Let's start with the surface the binder covers. The target is a DUF6314 family protein from Kineosporia, and the binder lies across a broad, mostly stranded face of it. Tyrosines are prominent here: Tyr68, Tyr73, Tyr122 and Tyr147. Around them are greasy patches at Met33 and Leu64, positive charges at Lys37, Arg74 and Lys145, and a negative one at Glu71. Along one edge run His115, Cys117 and Arg118.

The target sequence: MDVVPGFSVEVAVDVAEQVFGRLPGRWTLSRVMHPDKGTASGSATFTPAGPGRLHYREDVEVRLPGGYVGEAYREYEYVLEQTLIRVLLADGTTMHLLAFAQEEGGDVWTAADIHDCRADQYRGTYRMGPGDHLTVDMKVDGPAKDYRIVTEYGRA

The binder is an 87-residue minibinder. One loop, residues 19 to 25, reaches the Tyr122 side. Strands run along Tyr68 to Arg74, and a helix starting near residue 72 covers Met33, Lys37 and Leu64.

The starting binder: DDDDEEVYDVDPDELPPPPDNDPERIYVPLNPHDDDDDDKGFRATYEDEDGNERFVYYRFPNIDEDWLKVNLDDLLKFLERLRRRFR

Predicted structure:
Amino acid sequence: MDVVPGFSVEVAVDVAEQVFGRLPGRWTLSRVMHPDKGTASGSATFTPAGPGRLHYREDVEVRLPGGYVGEAYREYEYVLEQTLIRVLLADGTTMHLLAFAQEEGGDVWTAADIHDCRADQYRGTYRMGPGDHLTVDMKVDGPAKDYRIVTEYGRA
Amino acid sequence: DDDDEEVYDVDPDELPPPPDNDPERIYVPLNPHDDDDDDKGFRATYEDEDGNERFVYYRFPNIDEDWLKVNLDDLLKFLERLRRRFR
């Protein structure tokens, strides 16, 4: 058995379970798309969808440059897998696989991963902070895409 | 009858659906222009340089769906093209 100093599977399971256990319920949602690509606001819910599984749905109002205002929604699945949280897209593929770890300073948990879709990369950084404050920072890079979307969730 | 609203027919092929594994795929509602219209589309409001509002309806022919699947950045680029085209 090879053991990395300071690593524990039991601690990593605890972290994943703690973050996952904070997700259920209704959240307020505020989103900014950079640079100057618009905003969205609304709500998101994580609802039970079986053992170790949450259904994510967001309902937002989108405001784009040039005056567009409209409704939008999207859905994901979140799955707890021992030390990891898997985020699934509508077709069942993995969007991100998250190994949360505690940031230096002790009260924020972070995870990051990259999803490839055609020639585009979707780099997500997820931060769960004190007081049930979740942030998802999505950096998108591709031949015709160069933008960043920051979503901040708080309790409704 | 909405005489102040500008109506433009647009080709839905200019906004193709994203792949199913696109993380930024969203669902945007489509509505008919009026009760008798078989076509659906969506509204936008623009502010001209004098601060006056322009109300625009972009109509997609032959769409029976109540929701359009789009990538959000693609939607932004599409709207920018239409605004340029119909200025």

Everything here, structures and shifts in binding alike, was computed; nothing was measured at the bench. I'll call the best design so far "the parent", and each step makes its replacements in the parent of that moment.

## Step 1: Asp22 and Phe42

We begin with asparagine in place of Asp22 and histidine in place of Phe42. In the parent, Asp22 sits in the loop and hydrogen-bonds to target Tyr122. Phe42, on a strand, packs against target Tyr68.

Under this pair, the predicted affinity of the binder moves sharply downward, so the parent stays. The model no longer settles on a placement, so there are no new contacts to trust. One possible reason is that histidine, more polar than phenylalanine, suits the ring of Tyr68 less well. The pair doesn't tell us which replacement matters more.

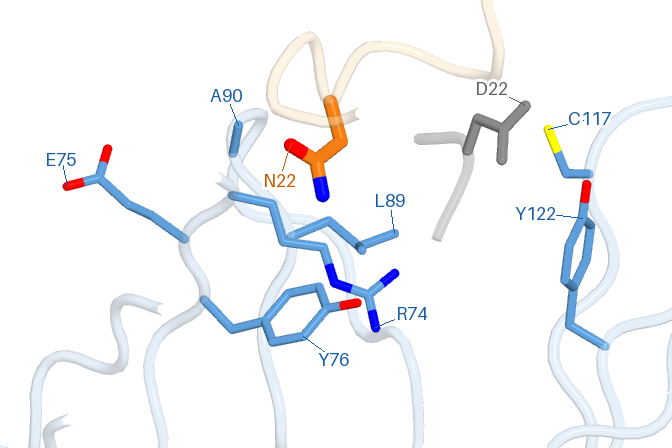
Asparagine in place of binder Asp22, laid onto the earlier pose near target Tyr122 and Arg74, with the old side chain gray, the new one orange and the target's residues blue. Dashes in these pictures mark polar contacts in a single prediction; only those that persist from model to model count as bonds in the text.

## Step 2: Arg43 and Leu72

Next, aspartate in place of Arg43 and phenylalanine in place of Leu72. Arg43 only grazes target Tyr68 and Val69. Leu72, at the start of the helix, rests on target Met33.

When you put these two into the binder, predicted affinity for the target falls a long way. The parent is kept. Neither new residue holds a lasting contact. Phe42 and Ala44 let go of Tyr68, and Glu24 loses Ile149, while Asp22 gains a salt bridge with Lys145. Phenylalanine may simply be too large for leucine's place, though the contacts can't separate the two replacements.

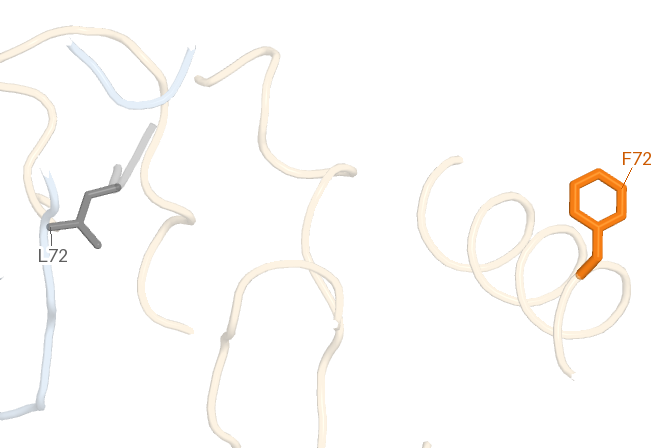
Phenylalanine in place of binder Leu72, with the old binder laid onto the new pose and no target residue close enough to be drawn.

## Step 3: Asn21 and Pro23

Back to the loop: lysine in place of Asn21 and serine in place of Pro23. The backbone of Asn21 hydrogen-bonds to target His115. Pro23 uses its backbone to bond with Arg74 and Tyr76, and its ring packs on Met95, His115 and Tyr122.

Introduced into the parent, the pair produces a large predicted loss in binding to the target, and the parent goes on unchanged. Lys21 now brushes Asp91, and Ser23 only skims Leu89, Cys117 and Tyr122. Nearby, Pro19 loses Cys117 and Arg118, though Asp20 gains a salt bridge with Arg118. Serine is smaller and more polar than proline, which probably weakens the packing here.

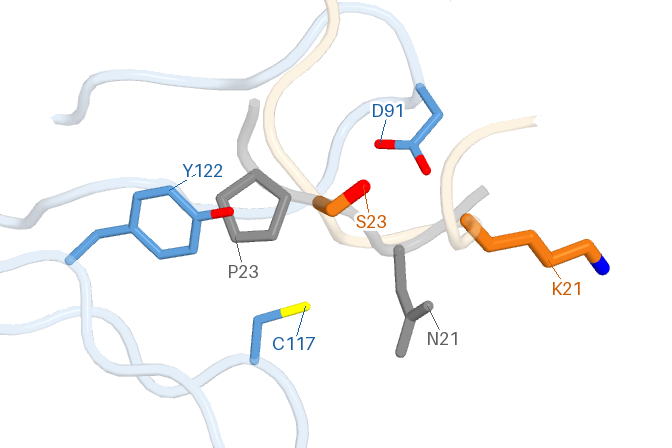
Serine in place of binder Pro23 and lysine in place of Asn21, with the old binder laid onto the new pose, near target Asp91, Cys117 and Tyr122.

## Step 4: Tyr27 and Asp74

Now alanine in place of Tyr27 and arginine in place of Asp74. Tyr27 pairs backbone to backbone with target Tyr73 and also packs on it. Asp74, on the helix, comes only loosely near target Lys145.

Carrying both, the binder is probably a much weaker binder than the parent, which therefore stays. Again the model finds no placement it can stand behind. Alanine gives up the aromatic ring that lay against Tyr73, and arginine puts a positive charge near a lysine. Either could plausibly hurt; we can't divide the blame.

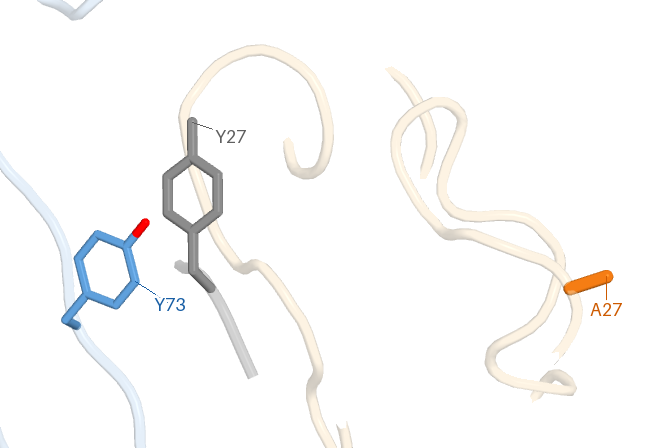
Alanine in place of binder Tyr27, laid onto the earlier pose beside target Tyr73.

## Step 5: Phe42 and Tyr46

Here we have isoleucine in place of Phe42 and glutamine in place of Tyr46. Phe42 packs on target Tyr68, and Tyr46, further along the same strand, packs on target Gly66.

Under this pair, the predicted affinity of the binder hardly moves, and the parent is retained. Both new side chains touch their old partners only lightly, while Asp22 picks up a salt bridge with Lys145. That new charge pairing may offset the thinner packing.

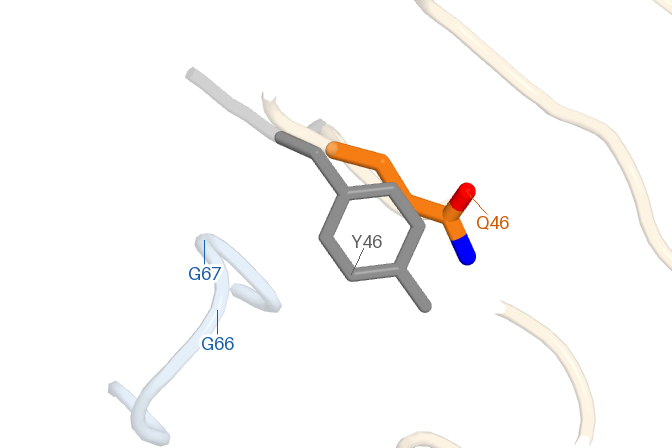
Glutamine in place of binder Tyr46, near target Gly66 and Gly67.

## Step 6: Pro23 and Trp67

Pro23 returns, this time with phenylalanine in its place, together with phenylalanine in place of Trp67. You'll remember Pro23's backbone bonds to Arg74 and Tyr76 and its packing by Tyr122. Trp67 packs on target Tyr73.

When you put these into the binder, predicted affinity for the target falls steeply. The parent holds its place, and the model gives no dependable pose to read. Phenylalanine is much bulkier than proline and may crowd the loop, but the change at 67 came along with it.

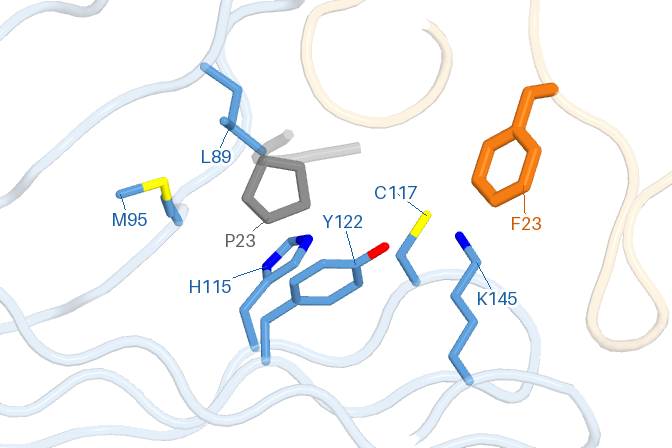
Phenylalanine in place of binder Pro23, laid onto the earlier pose near target Met95, His115 and Tyr122.

## Step 7: Val28 and Asp73

On to isoleucine in place of Val28 and phenylalanine in place of Asp73. Val28 lightly touches target Tyr68, Glu71 and Ala72. Asp73, on the helix, forms a salt bridge with target Lys37 and packs on Tyr147.

Introduced into the parent, the pair produces no clear net change in predicted binding to the target, so the parent remains. Ile28 packs on Ala72, and Phe73 lies on Tyr147 and Ile149. Tyr46 and Trp67 lose their contacts with Gly66 and Tyr73. The added greasy packing may make up for the lost salt bridge.

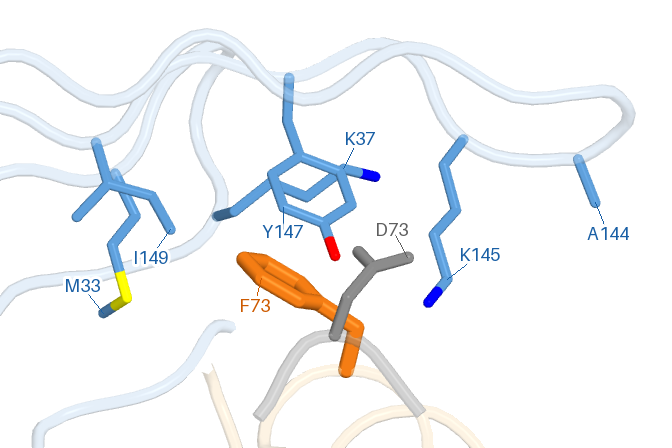
Phenylalanine in place of binder Asp73, near target Lys37, Tyr147 and Ile149.

## Step 8: Leu72 and Arg83

Now arginine in place of Leu72 and serine in place of Arg83. Leu72 rests on target Met33; Arg83, far down the helix, packs on target Gly66.

Carrying these, the binder is probably a weaker binder than the parent, and the parent is kept. Arg72 still lies on Met33, but Ser83 has no lasting partner. In the loop, Pro19 loses Cys117 and Arg118, while Asp20 reaches Arg118 and Asn21 bonds to Thr93. A charged side chain is likely a poorer match for Met33 than leucine, though losing Arg83 may also count.

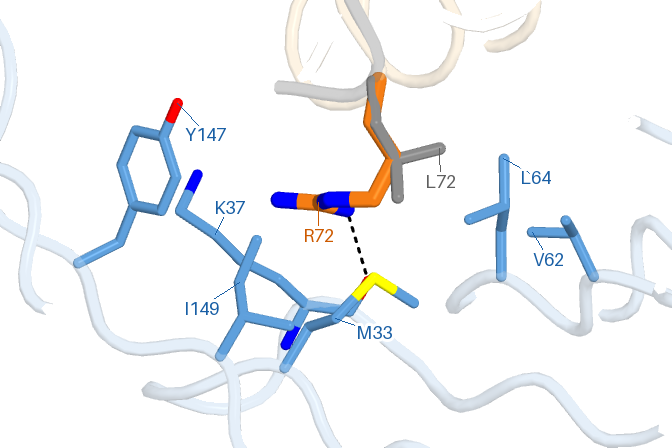
Arginine in place of binder Leu72, near target Met33, Lys37 and Val62.

## Step 9: Glu24 and Ala44

Consider aspartate in place of Glu24 and valine in place of Ala44. Glu24 makes a salt bridge with target Arg74 and packs on Tyr122 and Ile149. Ala44 packs on target Tyr68.

Under this pair, the predicted affinity of the binder moves upward, and this design becomes the new parent. Asp24 keeps the salt bridge and Tyr122, and adds packing and a hydrogen bond with Tyr147. Val44 now packs on Val69. Asn71 gains hydrogen bonds to Tyr122 and Tyr147, though Phe42, Tyr46 and Trp67 lose packing. The shorter acid may suit this spot because it keeps its charge pairing while also bonding to Tyr147; valine's share is unknown.

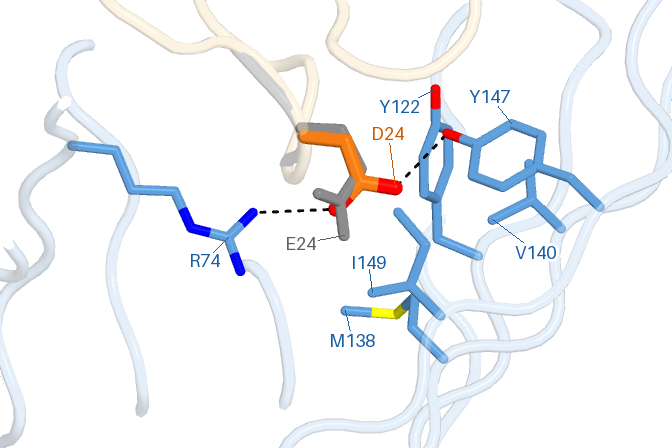
Aspartate in place of binder Glu24, near target Arg74, Tyr122 and Tyr147.

## Step 10: Pro29 and Trp67

In this new parent, we place arginine at Pro29 and glutamate at Trp67. Pro29 packs on target Glu71. Trp67 now only just meets target Tyr73.

When you put both into the binder, predicted affinity for the target rises, and we have a new parent again. Arg29 pairs backbone to backbone with Glu71 and forms a salt bridge with it. Glu67 packs on and hydrogen-bonds to Tyr73. Phe42 is back on Tyr68, but Asn71 keeps only its bond to Tyr147. Opposite charges at Arg29 and Glu71 are a likely contributor, alongside whatever Glu67 adds.

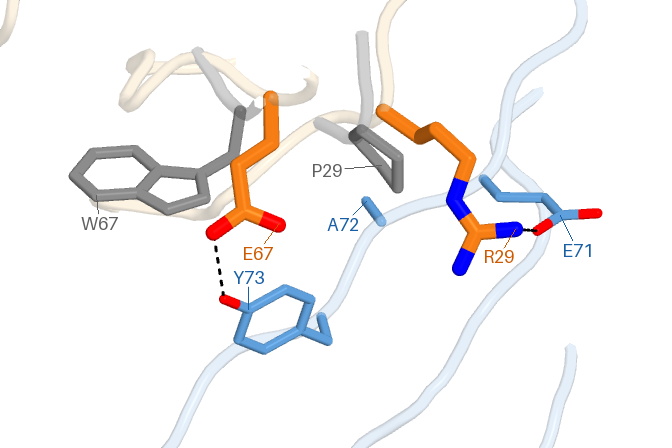
Arginine in place of binder Pro29 and glutamate in place of Trp67, near target Glu71, Ala72 and Tyr73.

## Step 11: Asn71 and Leu72

At the top of the helix, phenylalanine in place of Asn71 and isoleucine in place of Leu72. Asn71 hydrogen-bonds to target Tyr147, and Leu72 packs on target Met33 and Val62.

Introduced into the parent, the pair produces a large predicted loss in binding to the target. The parent stands, and the pose is too uncertain to read. Phenylalanine is bulkier than asparagine and can't hydrogen-bond through its side chain, which may be the trouble, but the change at Leu72 isn't cleared.

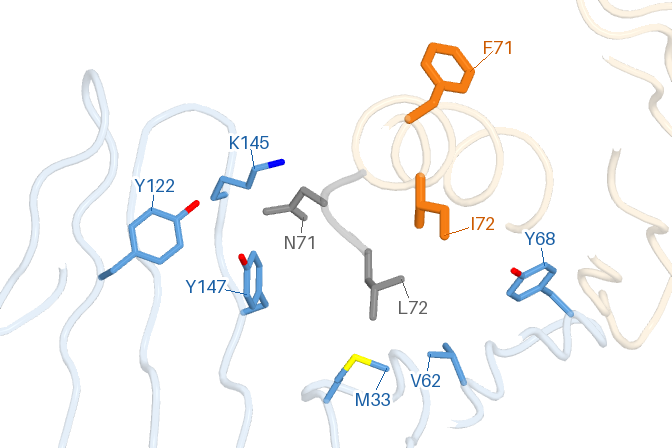
Isoleucine in place of binder Leu72 and phenylalanine in place of Asn71, laid onto the earlier pose near target Met33, Val62 and Tyr147.

## Step 12: Arg25 and Tyr27

Next, methionine in place of Arg25 and phenylalanine in place of Tyr27. Arg25 skims target Arg74 and Ala90. Tyr27 has its backbone pairing and packing with target Tyr73.

Carrying these, the binder is probably not noticeably different from the parent, which we keep. Met25 still brushes Arg74, and Phe27 preserves both the pairing and the packing. What Tyr73 seems to need from position 27 is the aromatic ring, not the hydroxyl.

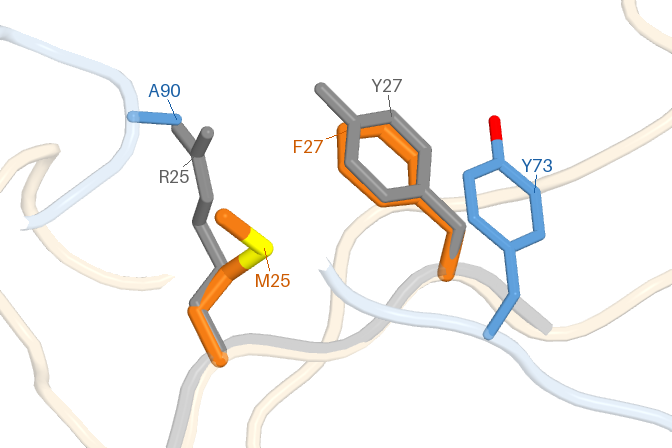
Phenylalanine in place of binder Tyr27 and methionine in place of Arg25, near target Tyr73 and Ala90.

## Step 13: Asn71 and Asp73

Asn71 again, now with tyrosine in its place, plus phenylalanine in place of Asp73. Asn71 bonds to target Tyr147; Asp73 pairs with target Lys37 and packs on Tyr147.

Under this pair, the predicted affinity of the binder moves far downward, and the parent carries on. Tyr71 finds no stable partner, while Phe73 packs on Lys37, Tyr147 and Ile149. Pro19 and Asp20 lose their contacts at the loop, and Asp22 now sits near target Asp120, a like charge. Since phenylalanine at 73 made little difference in an earlier parent, suspicion leans toward the bulk at 71.

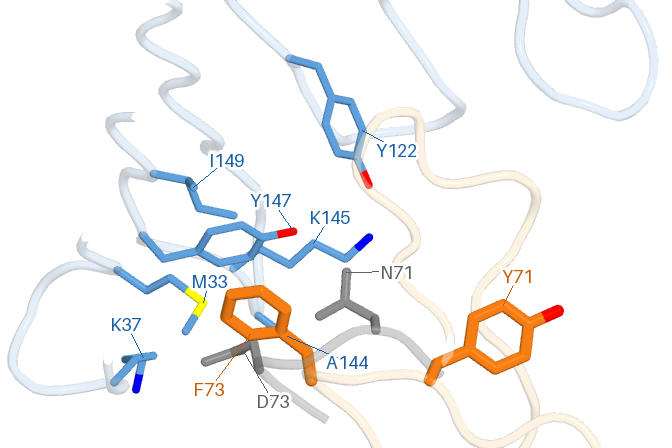
Phenylalanine in place of binder Asp73 and tyrosine in place of Asn71, near target Lys37, Tyr122 and Tyr147.

## Step 14: Val28 and Phe42

Two strand positions: alanine in place of Val28 and isoleucine in place of Phe42. Val28 lightly touches target Tyr68, Glu71 and Ala72, and Phe42 packs on Tyr68.

When you put these into the binder, predicted affinity for the target roughly holds, and the parent is unchanged. Ala28 keeps the same light touches, and Ile42 still packs on Tyr68, though Ile26 loses Tyr73. Isoleucine is greasy too, which probably suffices beside Tyr68.

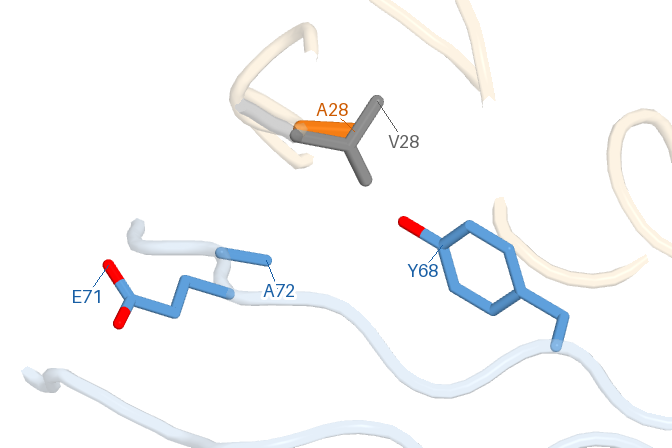
Alanine in place of binder Val28, near target Tyr68, Glu71 and Ala72.

## Step 15: Pro19 and Asp74

Finally, threonine in place of Pro19 and isoleucine in place of Asp74. Pro19 packs on target Cys117 and Arg118. Asp74 now makes a salt bridge with target Lys145.

Introduced into the parent, the pair produces a large predicted loss in binding to the target, so the parent remains. There is no reliable pose to inspect. Isoleucine can't pair with the charge of Lys145, a plausible cause, but threonine at 19 may matter as well.

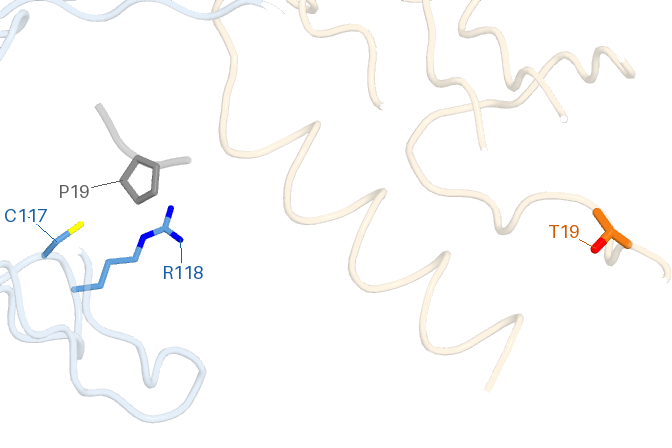
Threonine in place of binder Pro19, laid onto the earlier pose near target Cys117 and Arg118.

## What this target wants

The best design overall is the parent from step 10, carrying Asp24, Val44, Arg29 and Glu67. It is predicted to bind far better than the starting binder.

The final binder: DDDDEEVYDVDPDELPPPPDNDPDRIYVRLNPHDDDDDDKGFRVTYEDEDGNERFVYYRFPNIDEDELKVNLDDLLKFLERLRRRFR

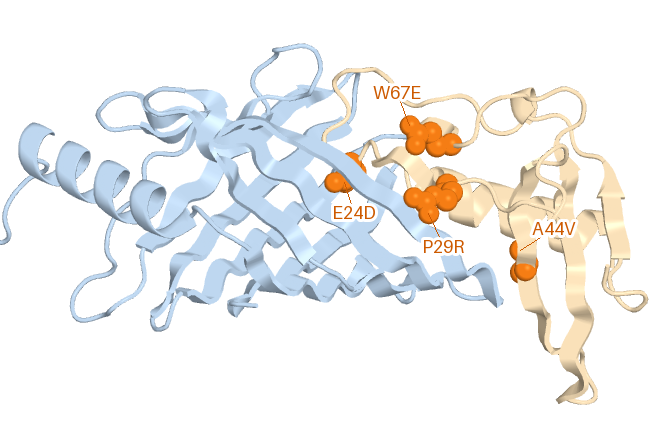
The whole final complex, with the target pale blue, the binder pale orange and the side chains that differ from the start shown as orange spheres.

So what do the predictions favor? In the loop, keep proline at 23: serine and phenylalanine both came with large losses, each alongside another change. Pro19 and Asp22 look worth keeping too, on thinner evidence. An acid at 24 faces Arg74, and aspartate there came with a gain.

On the strands, favor an aromatic at 27 against Tyr73, and a greasy side chain at 42 against Tyr68. Position 28 is forgiving. Arginine at 29 answers Glu71, and glutamate at 67 can bond to Tyr73, though those two arrived together.

On the helix side, favor leucine at 72 over Met33; phenylalanine, arginine and isoleucine all sat in losing pairs. Keep asparagine at 71 and avoid large aromatics there. An acid at 74 suits Lys145, while 73 tolerated phenylalanine in one pairing. Because replacements came in pairs, treat each of these as a lean and not a law.